# Reshaping a nanobody against an acyl carrier protein

The starting design is a 114-residue nanobody that sits against a mostly helical surface of its target, an acyl carrier protein from Actinomycetes. All structures and binding effects here are computed, not measured in a laboratory.

Target sequence: MTTQAGAPEAAEAEDHVLRTIRKVISEIARIEPEELQLDSPVSGLRNVDSIILLEIVVRTEVELDIEIDEQDLFDISTVRDFLGFCRNATASKD

Starting design: QVQLVETGGGLVQPGGSLRLSCTASGFTVSKYYMTWYRQAPGKQRELVAVILRGSGITNYTDSVRGRFTISRDNTKNMVYLQMNSLKPEDTAVYYCNVMGGESWGQGTQVTVSS

Computed backbone of the complex, before any changes:
């Protein structure tokens, strides 16, 4: 009997970050969290203009206790982008 | 105690200008994304302008872009909204706050009528 192992060990921190991002976007843009996949737009959502995107960022920063680099804010297009910037900010915190 | 006091509102003709001021106490404005919101009668409060904490880069909702300018004076702990080319649809009570903040001042009334 052969068993294949391959569980990703780093997923737990990303689950919390992704869950927080989905929650915040859902509340502000009034979209069901289940509709937000990694390739889903953030800046392109119908209820999210460029200023509302900043509100999403700020609430996410508060929930995660991070500060996202301001230069990265203008590169947020998808949930995947936002997740990556949040992960980088989490890793940089001392 | 956090306190926000908005001033500078008034009655103005379309095409006119006003400068709103926000005096903040109990916190340092340069540490937060500072915002202006407005609320017209019977409508929800809407975000109008933001100034970023570090860079001081600004952004605006589309209906005011090119007409309104947010700025801050860190030495006086104040935030401003310069409003030019005012339109009747800009009529509202204007509030300043930290972005996402839940404590509100009384606001300042801006009325644009012909």
């Amino acid at each position: 009997m052969t068993t294949q192992a391959g569980a990703p060990e780093a997923a737990e921190a990303e689950d919390h970050v992704l869950r927080t991002i989905r929650k915040v976007i859902s509340e502000i843009a009034r979209i069901e969290p289940e509709e937000l996949q990694l390739d889903s737009p953030v800046s392109g959502l119908r209820n999210v203009d460029s200023i509302i995107l900043l509100e999403i960022v700020v609430r996410t920063e508060v929930e995660l206790d991070i500060e996202i680099d301001e230069q990265d804010l203008f590169d947020i297009s998808t949930v995947r982008d936002f997740l990556g910037f949040c992960r980088n900010a989490t890793a940089s915190k001392d | 105690q956090v306190q926000l006091v908005e001033t500078g509102g008034g009655l103005v003709q379309p095409g006119g200008s006003l400068r709103l001021s926000c005096t903040a106490s109990g916190f340092t404005v340069s540490k937060y994304y500072m915002t202006w919101y407005r609320q017209a009668p019977g409508k929800q409060r809407e975000l109008v302008a933001v100034i970023l904490r570090g860079s001081g880069i600004t952004n605006y909702t589309d209906s005011v872009r090119g007409r309104f300018t947010i700025s801050r004076d860190n030495t006086k702990n104040m935030v401003y909204l310069q409003m030019n080319s005012l339109k009747p649809e800009d009529t509202a009570v204007y509030y300043c706050n930290v972005m996402g903040g839940e404590s509100w001042g009384q606001g300042t009334q801006v009325t644009v009528s012909s």

Numbering runs sequentially along each chain, without an antibody scheme. The binder's Y33 (CDR1), L47 (framework), V50, L52 and I57 (CDR2) and M99 (CDR3) cover a hydrophobic patch formed by target I51, L54, V58, L73 and F74. Beside it, binder residues 53 to 55 meet the target's acidic E61, E67 and E70. Each step alters the working design, meaning the best so far.

## Step 1: S55→G

Binder S55 hydrogen-bonds to target E70 through both backbone and side chain. Would the nanobody bind better or worse with glycine here?

Prediction: Neither, it should be similar. G55 makes no lasting contact, but binder R53 gains a salt bridge to target E70, which may compensate. S55 stays.

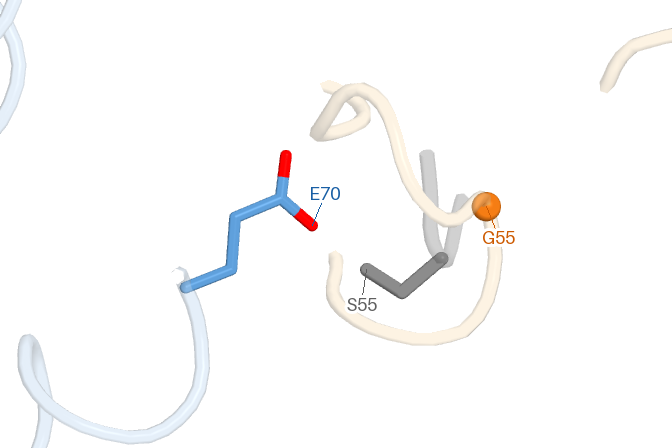
S55→G beside target E70, with the old side chain in gray, the new in orange and target residues in blue. Only one of the repeated predictions is pictured each time, with dashes for its possible hydrogen bonds; the text follows the consensus of the predictions, so the two can differ.

## Step 2: Y33→F

Binder Y33 rests on target V58 and L73. Does removing its hydroxyl raise, lower or preserve binding?

Prediction: It should preserve it. F33 keeps those contacts and adds target L54, while binder G54 loses its backbone bond to target E70. The ring seems sufficient in this setting, but the swap is not kept.

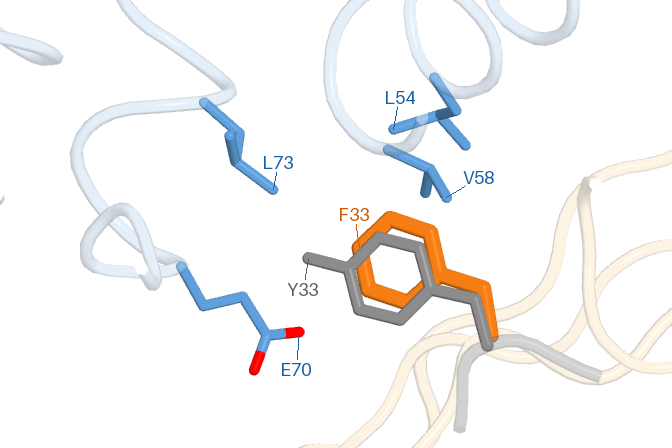
Y33→F with target L54, V58, E70 and L73.

## Step 3: G100→W

Binder G100, in CDR3, has no stable contact with the target. Is tryptophan here affinity-enhancing, affinity-reducing or affinity-neutral?

Prediction: Affinity-enhancing, as modelled. W100 lies against target I28, E55, V58 and R59 and hydrogen-bonds to the E55 backbone. Its broad ring probably buries surface that glycine leaves uncovered. W100 joins the working design.

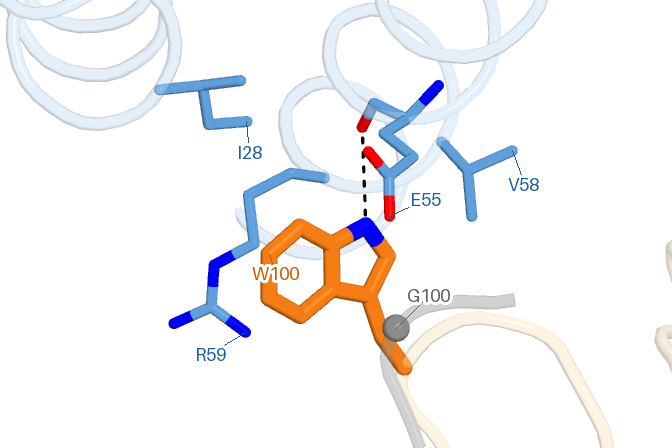
G100→W with target I28, E55, V58 and R59.

## Step 4: V50→I

Binder V50 only grazes target I51 and L54. Would binding be better or worse with the larger isoleucine?

Prediction: Far worse, apparently. No reliable bound arrangement emerges. There may be little room for an extra carbon, though valine's light contacts do not explain so large a loss. V50 stays.

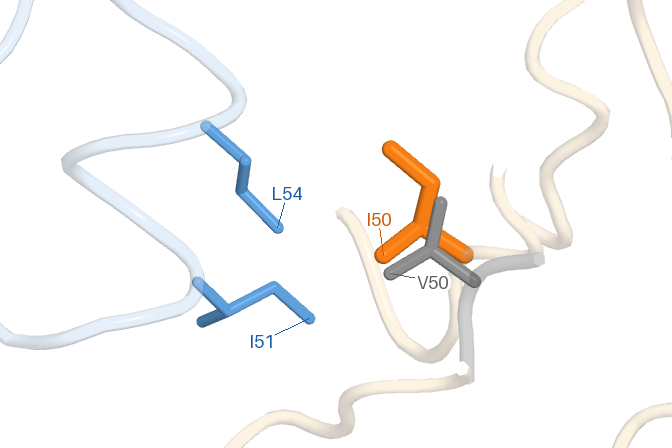
V50→I near target I51 and L54.

## Step 5: R53→F

Binder R53 forms a salt bridge with target E61, leans on E67 and bonds to E70 through its own backbone. Does phenylalanine raise, lower or preserve binding?

Prediction: It lowers expected binding sharply, leaving the binder's placement uncertain. A neutral ring presumably cannot replace a positive charge among glutamates. The swap is dropped.

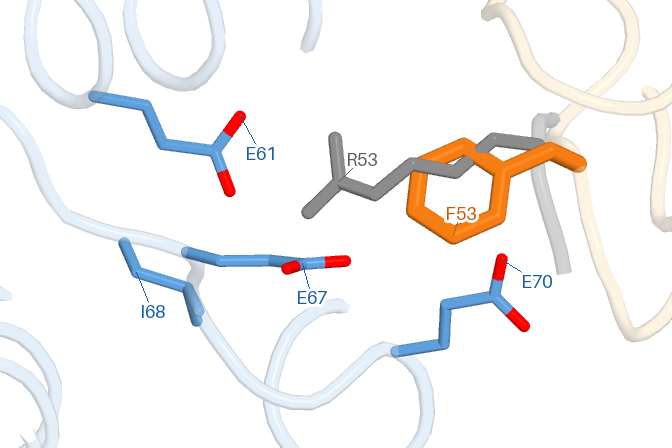
R53→F with target E61, E67, I68 and E70.

## Step 6: R53→H

Histidine puts a polar ring where binder R53 meets target E61, E67 and E70. Is this swap affinity-enhancing, affinity-reducing or affinity-neutral?

Prediction: Strongly affinity-reducing, with no dependable complex modelled. Histidine is shorter and mostly uncharged at neutral pH, so polarity alone seems insufficient. R53 stays.

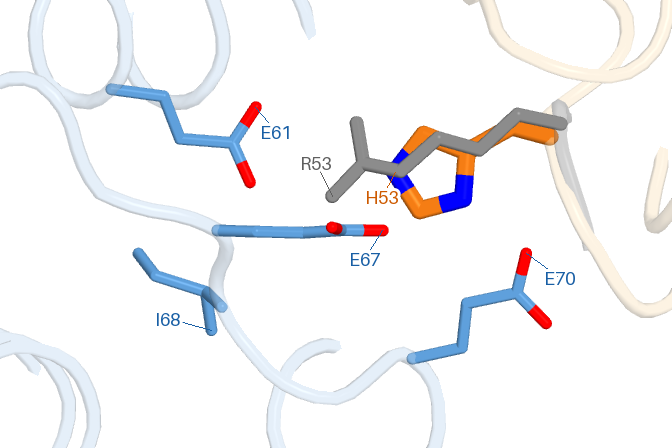
R53→H with target E61, E67, I68 and E70.

## Step 7: Y33→A and W100→L

Binder Y33 touches target V58, while W100 covers target I28, E55, V58 and R59. Would binding be better or worse with alanine and leucine in their places?

Prediction: It should be much worse, and the binder finds no convincing position. Losing both rings probably removes too much packing, though their shares cannot be separated. Neither swap is kept.

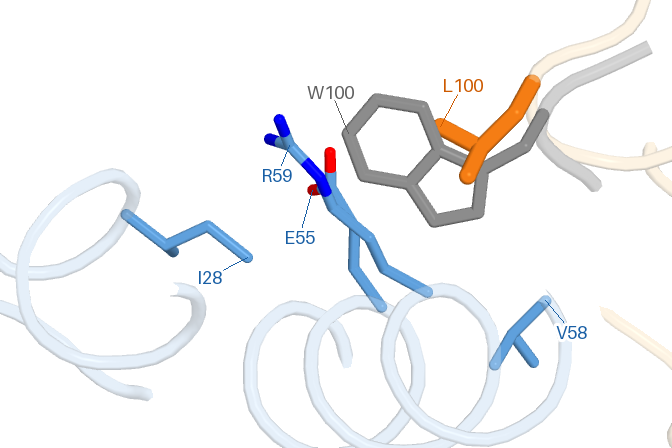
W100→L with target I28, E55, V58 and R59.

## Step 8: R53→I

Isoleucine puts a branched hydrocarbon where binder R53 pairs with target E61 and contacts E67 and E70. Does it raise, lower or preserve binding?

Prediction: It greatly lowers computed binding, and no trustworthy complex results. Together with phenylalanine and histidine, this suggests that the site needs arginine's charge, its reach or both. R53 remains.

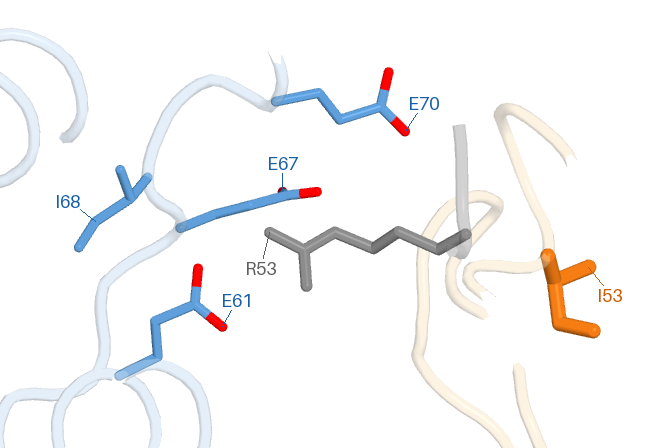
R53→I with target E61, E67, I68 and E70.

## Step 9: N59→D

Binder N59, in CDR2, hydrogen-bonds to target S50 and touches I51. Is aspartate affinity-enhancing, affinity-reducing or affinity-neutral?

Prediction: Affinity-enhancing, by computation. D59 makes the same contacts, so these alone do not explain the gain. Its carboxylate may accept a stronger hydrogen bond from the target serine. D59 is carried forward.

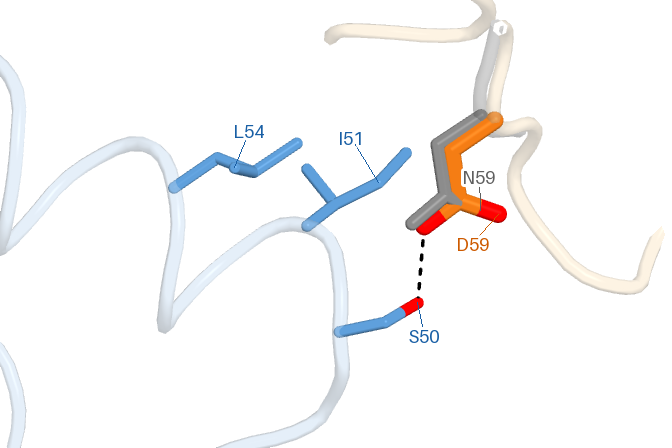
N59→D with target S50, I51 and L54.

## Step 10: L52→P

Binder L52 lies against target E70. Would the nanobody bind better or worse with proline here?

Prediction: Neither, it should bind about as well. P52 still touches target E70. Binder V50 gains contact with target L54 while binder S55 loses a hydrogen bond to target E70, plausibly an even trade. The working design is unchanged.

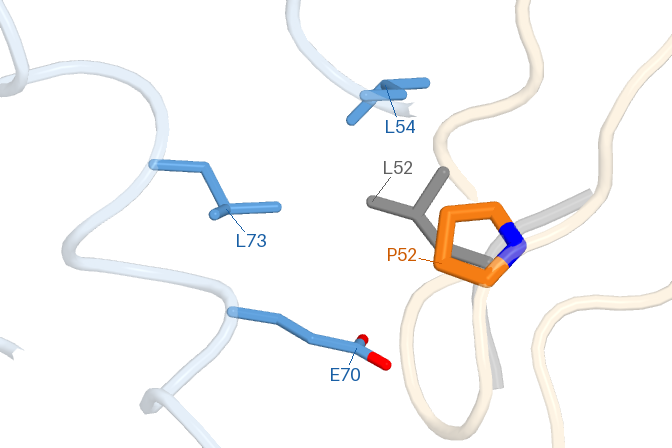
L52→P with target L54, E70 and L73.

## Step 11: G54→K and M99→F

The backbone of binder G54 bonds to target E70, and binder M99 sits on target L54, E55 and V58. Do these swaps together raise, lower or preserve binding?

Prediction: They lower modelled binding steeply, although K54 adds a salt bridge to target E67 and F99 keeps methionine's partners. Binder V50 and D59 gain contacts with target I51, but W100 loses its hydrogen bond to target E55 and its packing against V58. The rigid F99 may disturb its neighbour, though neither swap is tested alone. Both are dropped.

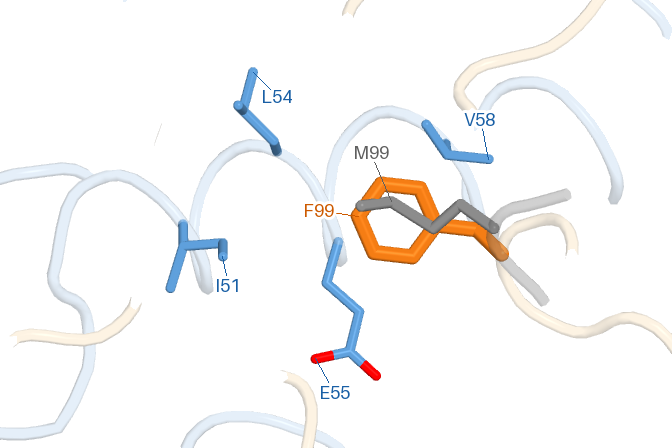
M99→F with target I51, L54, E55 and V58.

## Step 12: L52→Y and G54→Q

Binder L52 and G54 both meet target E70, by packing and by a backbone hydrogen bond respectively. Is this pair of swaps affinity-enhancing, affinity-reducing or affinity-neutral?

Prediction: Affinity-enhancing, as computed. Y52 spans target L54, E70 and F74, while Q54 keeps the backbone bond and also rests on E70. Binder Y33 and V50 gain target L54, and Y33 leaves L73. Fuller packing likely helps, though the credit belongs to the pair. Both enter the working design.

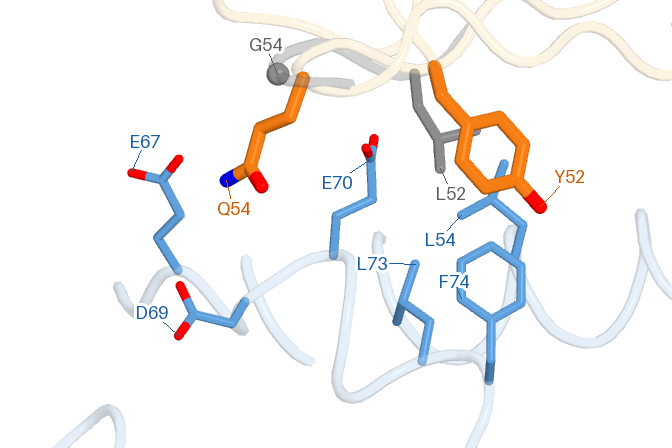
L52→Y and G54→Q with target L54, E67, D69, E70, L73 and F74.

## Step 13: Y33→F

Binder Y33 now contacts target L54, V58 and E70. Would binding be better or worse without its hydroxyl in this setting?

Prediction: Worse, apparently. F33 keeps target L54 and V58 but exchanges E70 for L73. The same swap is neutral in step 2, so the hydroxyl seems to matter once the ring sits next to the glutamate. Y33 stays.

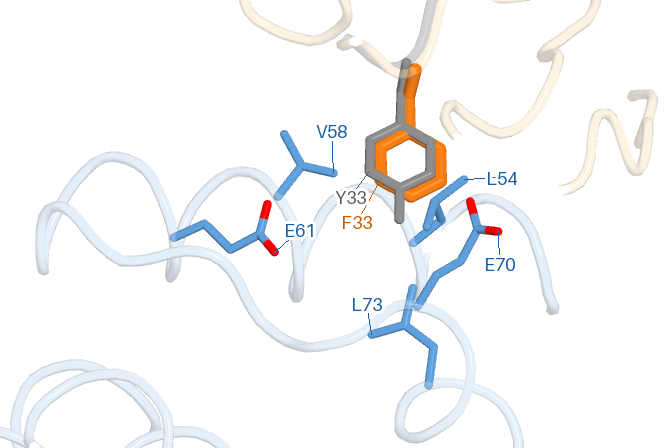
Y33→F with target L54, V58, E61, E70 and L73.

## Step 14: Q54→G and W100→A

Binder Q54 holds target E70, and binder W100 lies across target I28, E55, V58 and R59. Does trimming both raise, lower or preserve binding?

Prediction: It should lower it. G54 has no lasting contact, and A100 reaches only target R59. CDR2 loses further contacts with target E70 and F74, and binder D62 comes near the like-charged target D49. The whole interface appears to shift, and neither swap is kept.

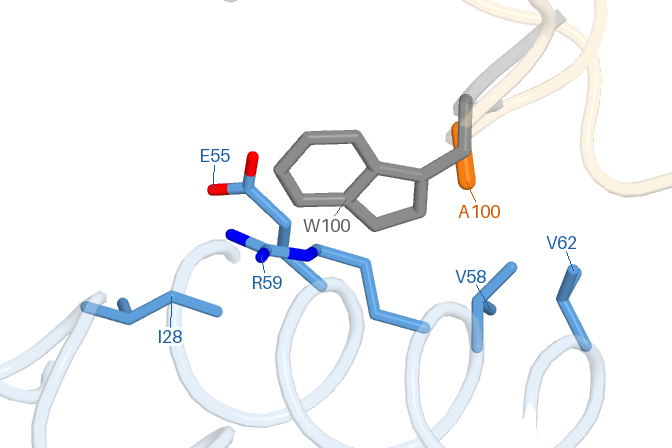
W100→A with target I28, E55, V58, R59 and V62.

## Step 15: Y52→K

Binder Y52 presses against target L54, E70 and F74. Is lysine affinity-enhancing, affinity-reducing or affinity-neutral?

Prediction: Affinity-reducing, in the model. K52 touches target L54 and E70 without forming a salt bridge, and both it and binder I57 lose target F74. A charged chain probably suits this hydrophobic edge less well than a ring. Y52 stays.

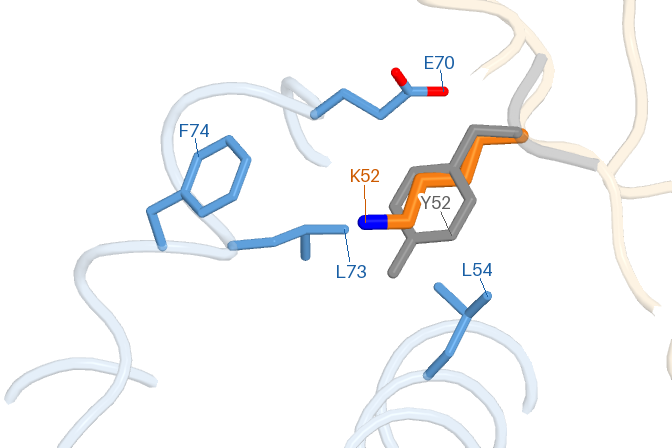
Y52→K with target L54, E70, L73 and F74.

## Step 16: Q54→R

Binder Q54 rests on target E70 and bonds to it through the binder's backbone. Would binding be better or worse with arginine?

Prediction: Neither, it should be similar. R54 keeps those contacts and adds a salt bridge to target E67, but binder Y52 loses target F74, perhaps cancelling the gain. Q54 stays.

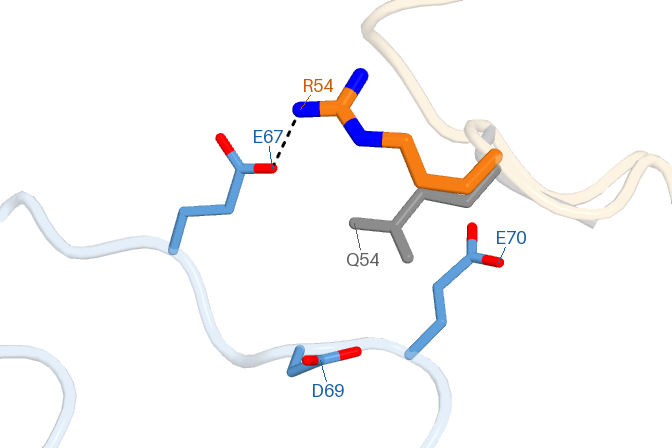
Q54→R with target E67, D69 and E70.

## Step 17: Y33→N and M99→Y

Binder Y33 and M99 share target L54 and V58, and also touch target E70 and E55 respectively. Do these swaps raise, lower or preserve binding?

Prediction: They lower expected binding severely, and the complex becomes uncertain. Asparagine may leave a gap over the hydrophobic patch, tyrosine may crowd it, or both. The pair is dropped.

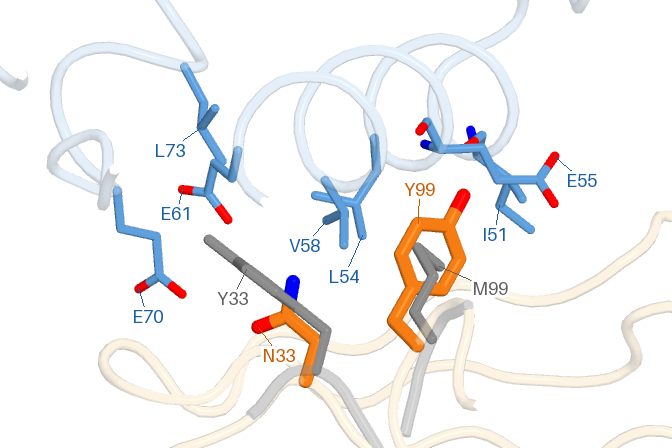
Y33→N and M99→Y laid onto the earlier design's pose, near target residues including L54, E55, V58 and E70.

## Step 18: S55→T

Binder S55 bonds to target E70 through its backbone and hydroxyl. Is threonine affinity-enhancing, affinity-reducing or affinity-neutral?

Prediction: Affinity-neutral, as modelled. T55 retains the bonds and adds packing against target E70, possibly offset by binder R53 losing its salt bridge to target E67. S55 stays.

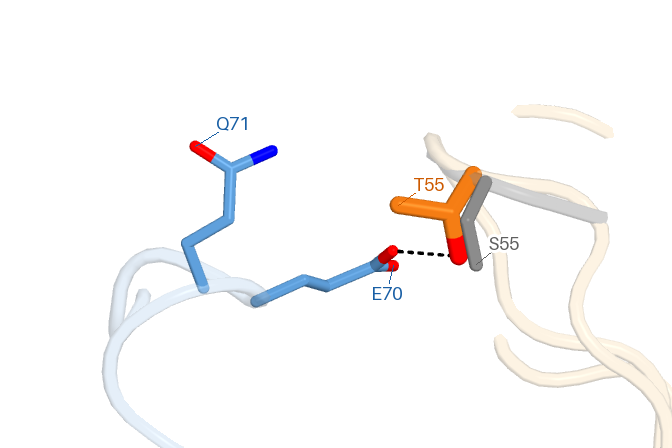
S55→T with target E70 and Q71.

## Step 19: Q54→K

Lysine brings a positive charge to where binder Q54 meets target E70. Would the nanobody bind better or worse?

Prediction: Neither, little change is expected. Like arginine, K54 keeps target E70 and pairs with E67, while binder Y52 loses target F74. This tolerance points toward F99 as the trouble in step 11, although the surrounding design differs. Q54 stays.

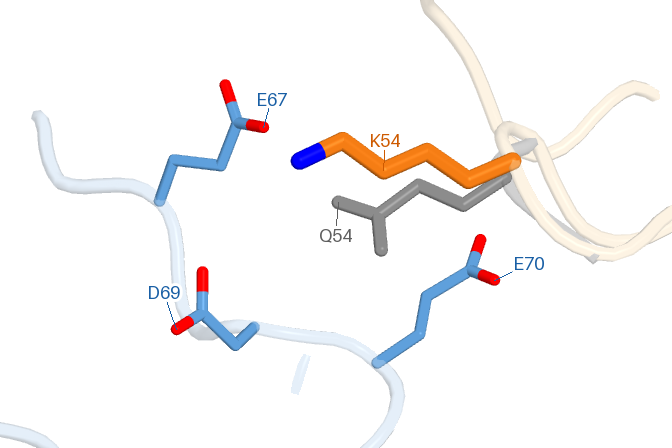
Q54→K with target E67, D69 and E70.

## The resulting design

The best design overall carries L52→Y, G54→Q, N59→D and G100→W. It is predicted to bind far better than the start, and its interface is modelled with confidence.

Final sequence: QVQLVETGGGLVQPGGSLRLSCTASGFTVSKYYMTWYRQAPGKQRELVAVIYRQSGITDYTDSVRGRFTISRDNTKNMVYLQMNSLKPEDTAVYYCNVMWGESWGQGTQVTVSS

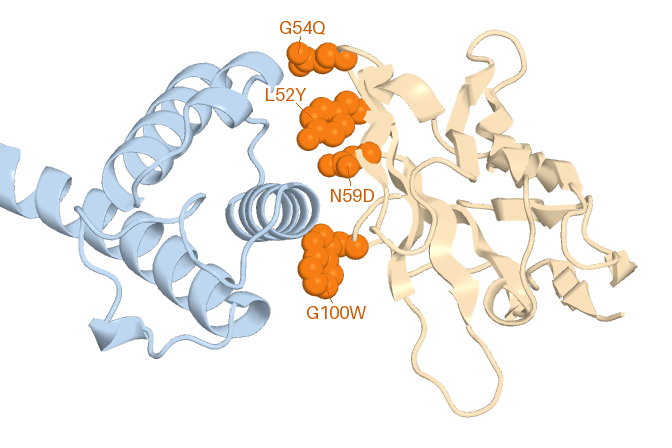
The whole final complex, with the target pale blue, the binder pale orange and side chains that differ from the start as orange spheres.

## What does this target want from a binder?

The predictions favor broad coverage of the target's hydrophobic patch, with polar partners along its acidic edge. On the binder, that means tryptophan at 100 reaching target I28 and V58, flexible methionine at 99, and tyrosines at 33 and 52 spanning target L54 and E70. They also favor arginine at binder position 53, facing target E61 and E67, and aspartate at 59, bonding to target S50.

Binder positions 54 and 55 are more forgiving. Glutamine, arginine and lysine fare alike at 54, as do serine, threonine and glycine at 55, so an added salt bridge need not improve predicted binding.

The predictions argue against replacing the binder's R53 with an uncharged residue, enlarging V50 to isoleucine, putting lysine at 52, or removing the Y33 hydroxyl from the final interface. Shrinking W100 and placing an aromatic ring at 99 also look unfavorable, though that evidence comes only from paired swaps.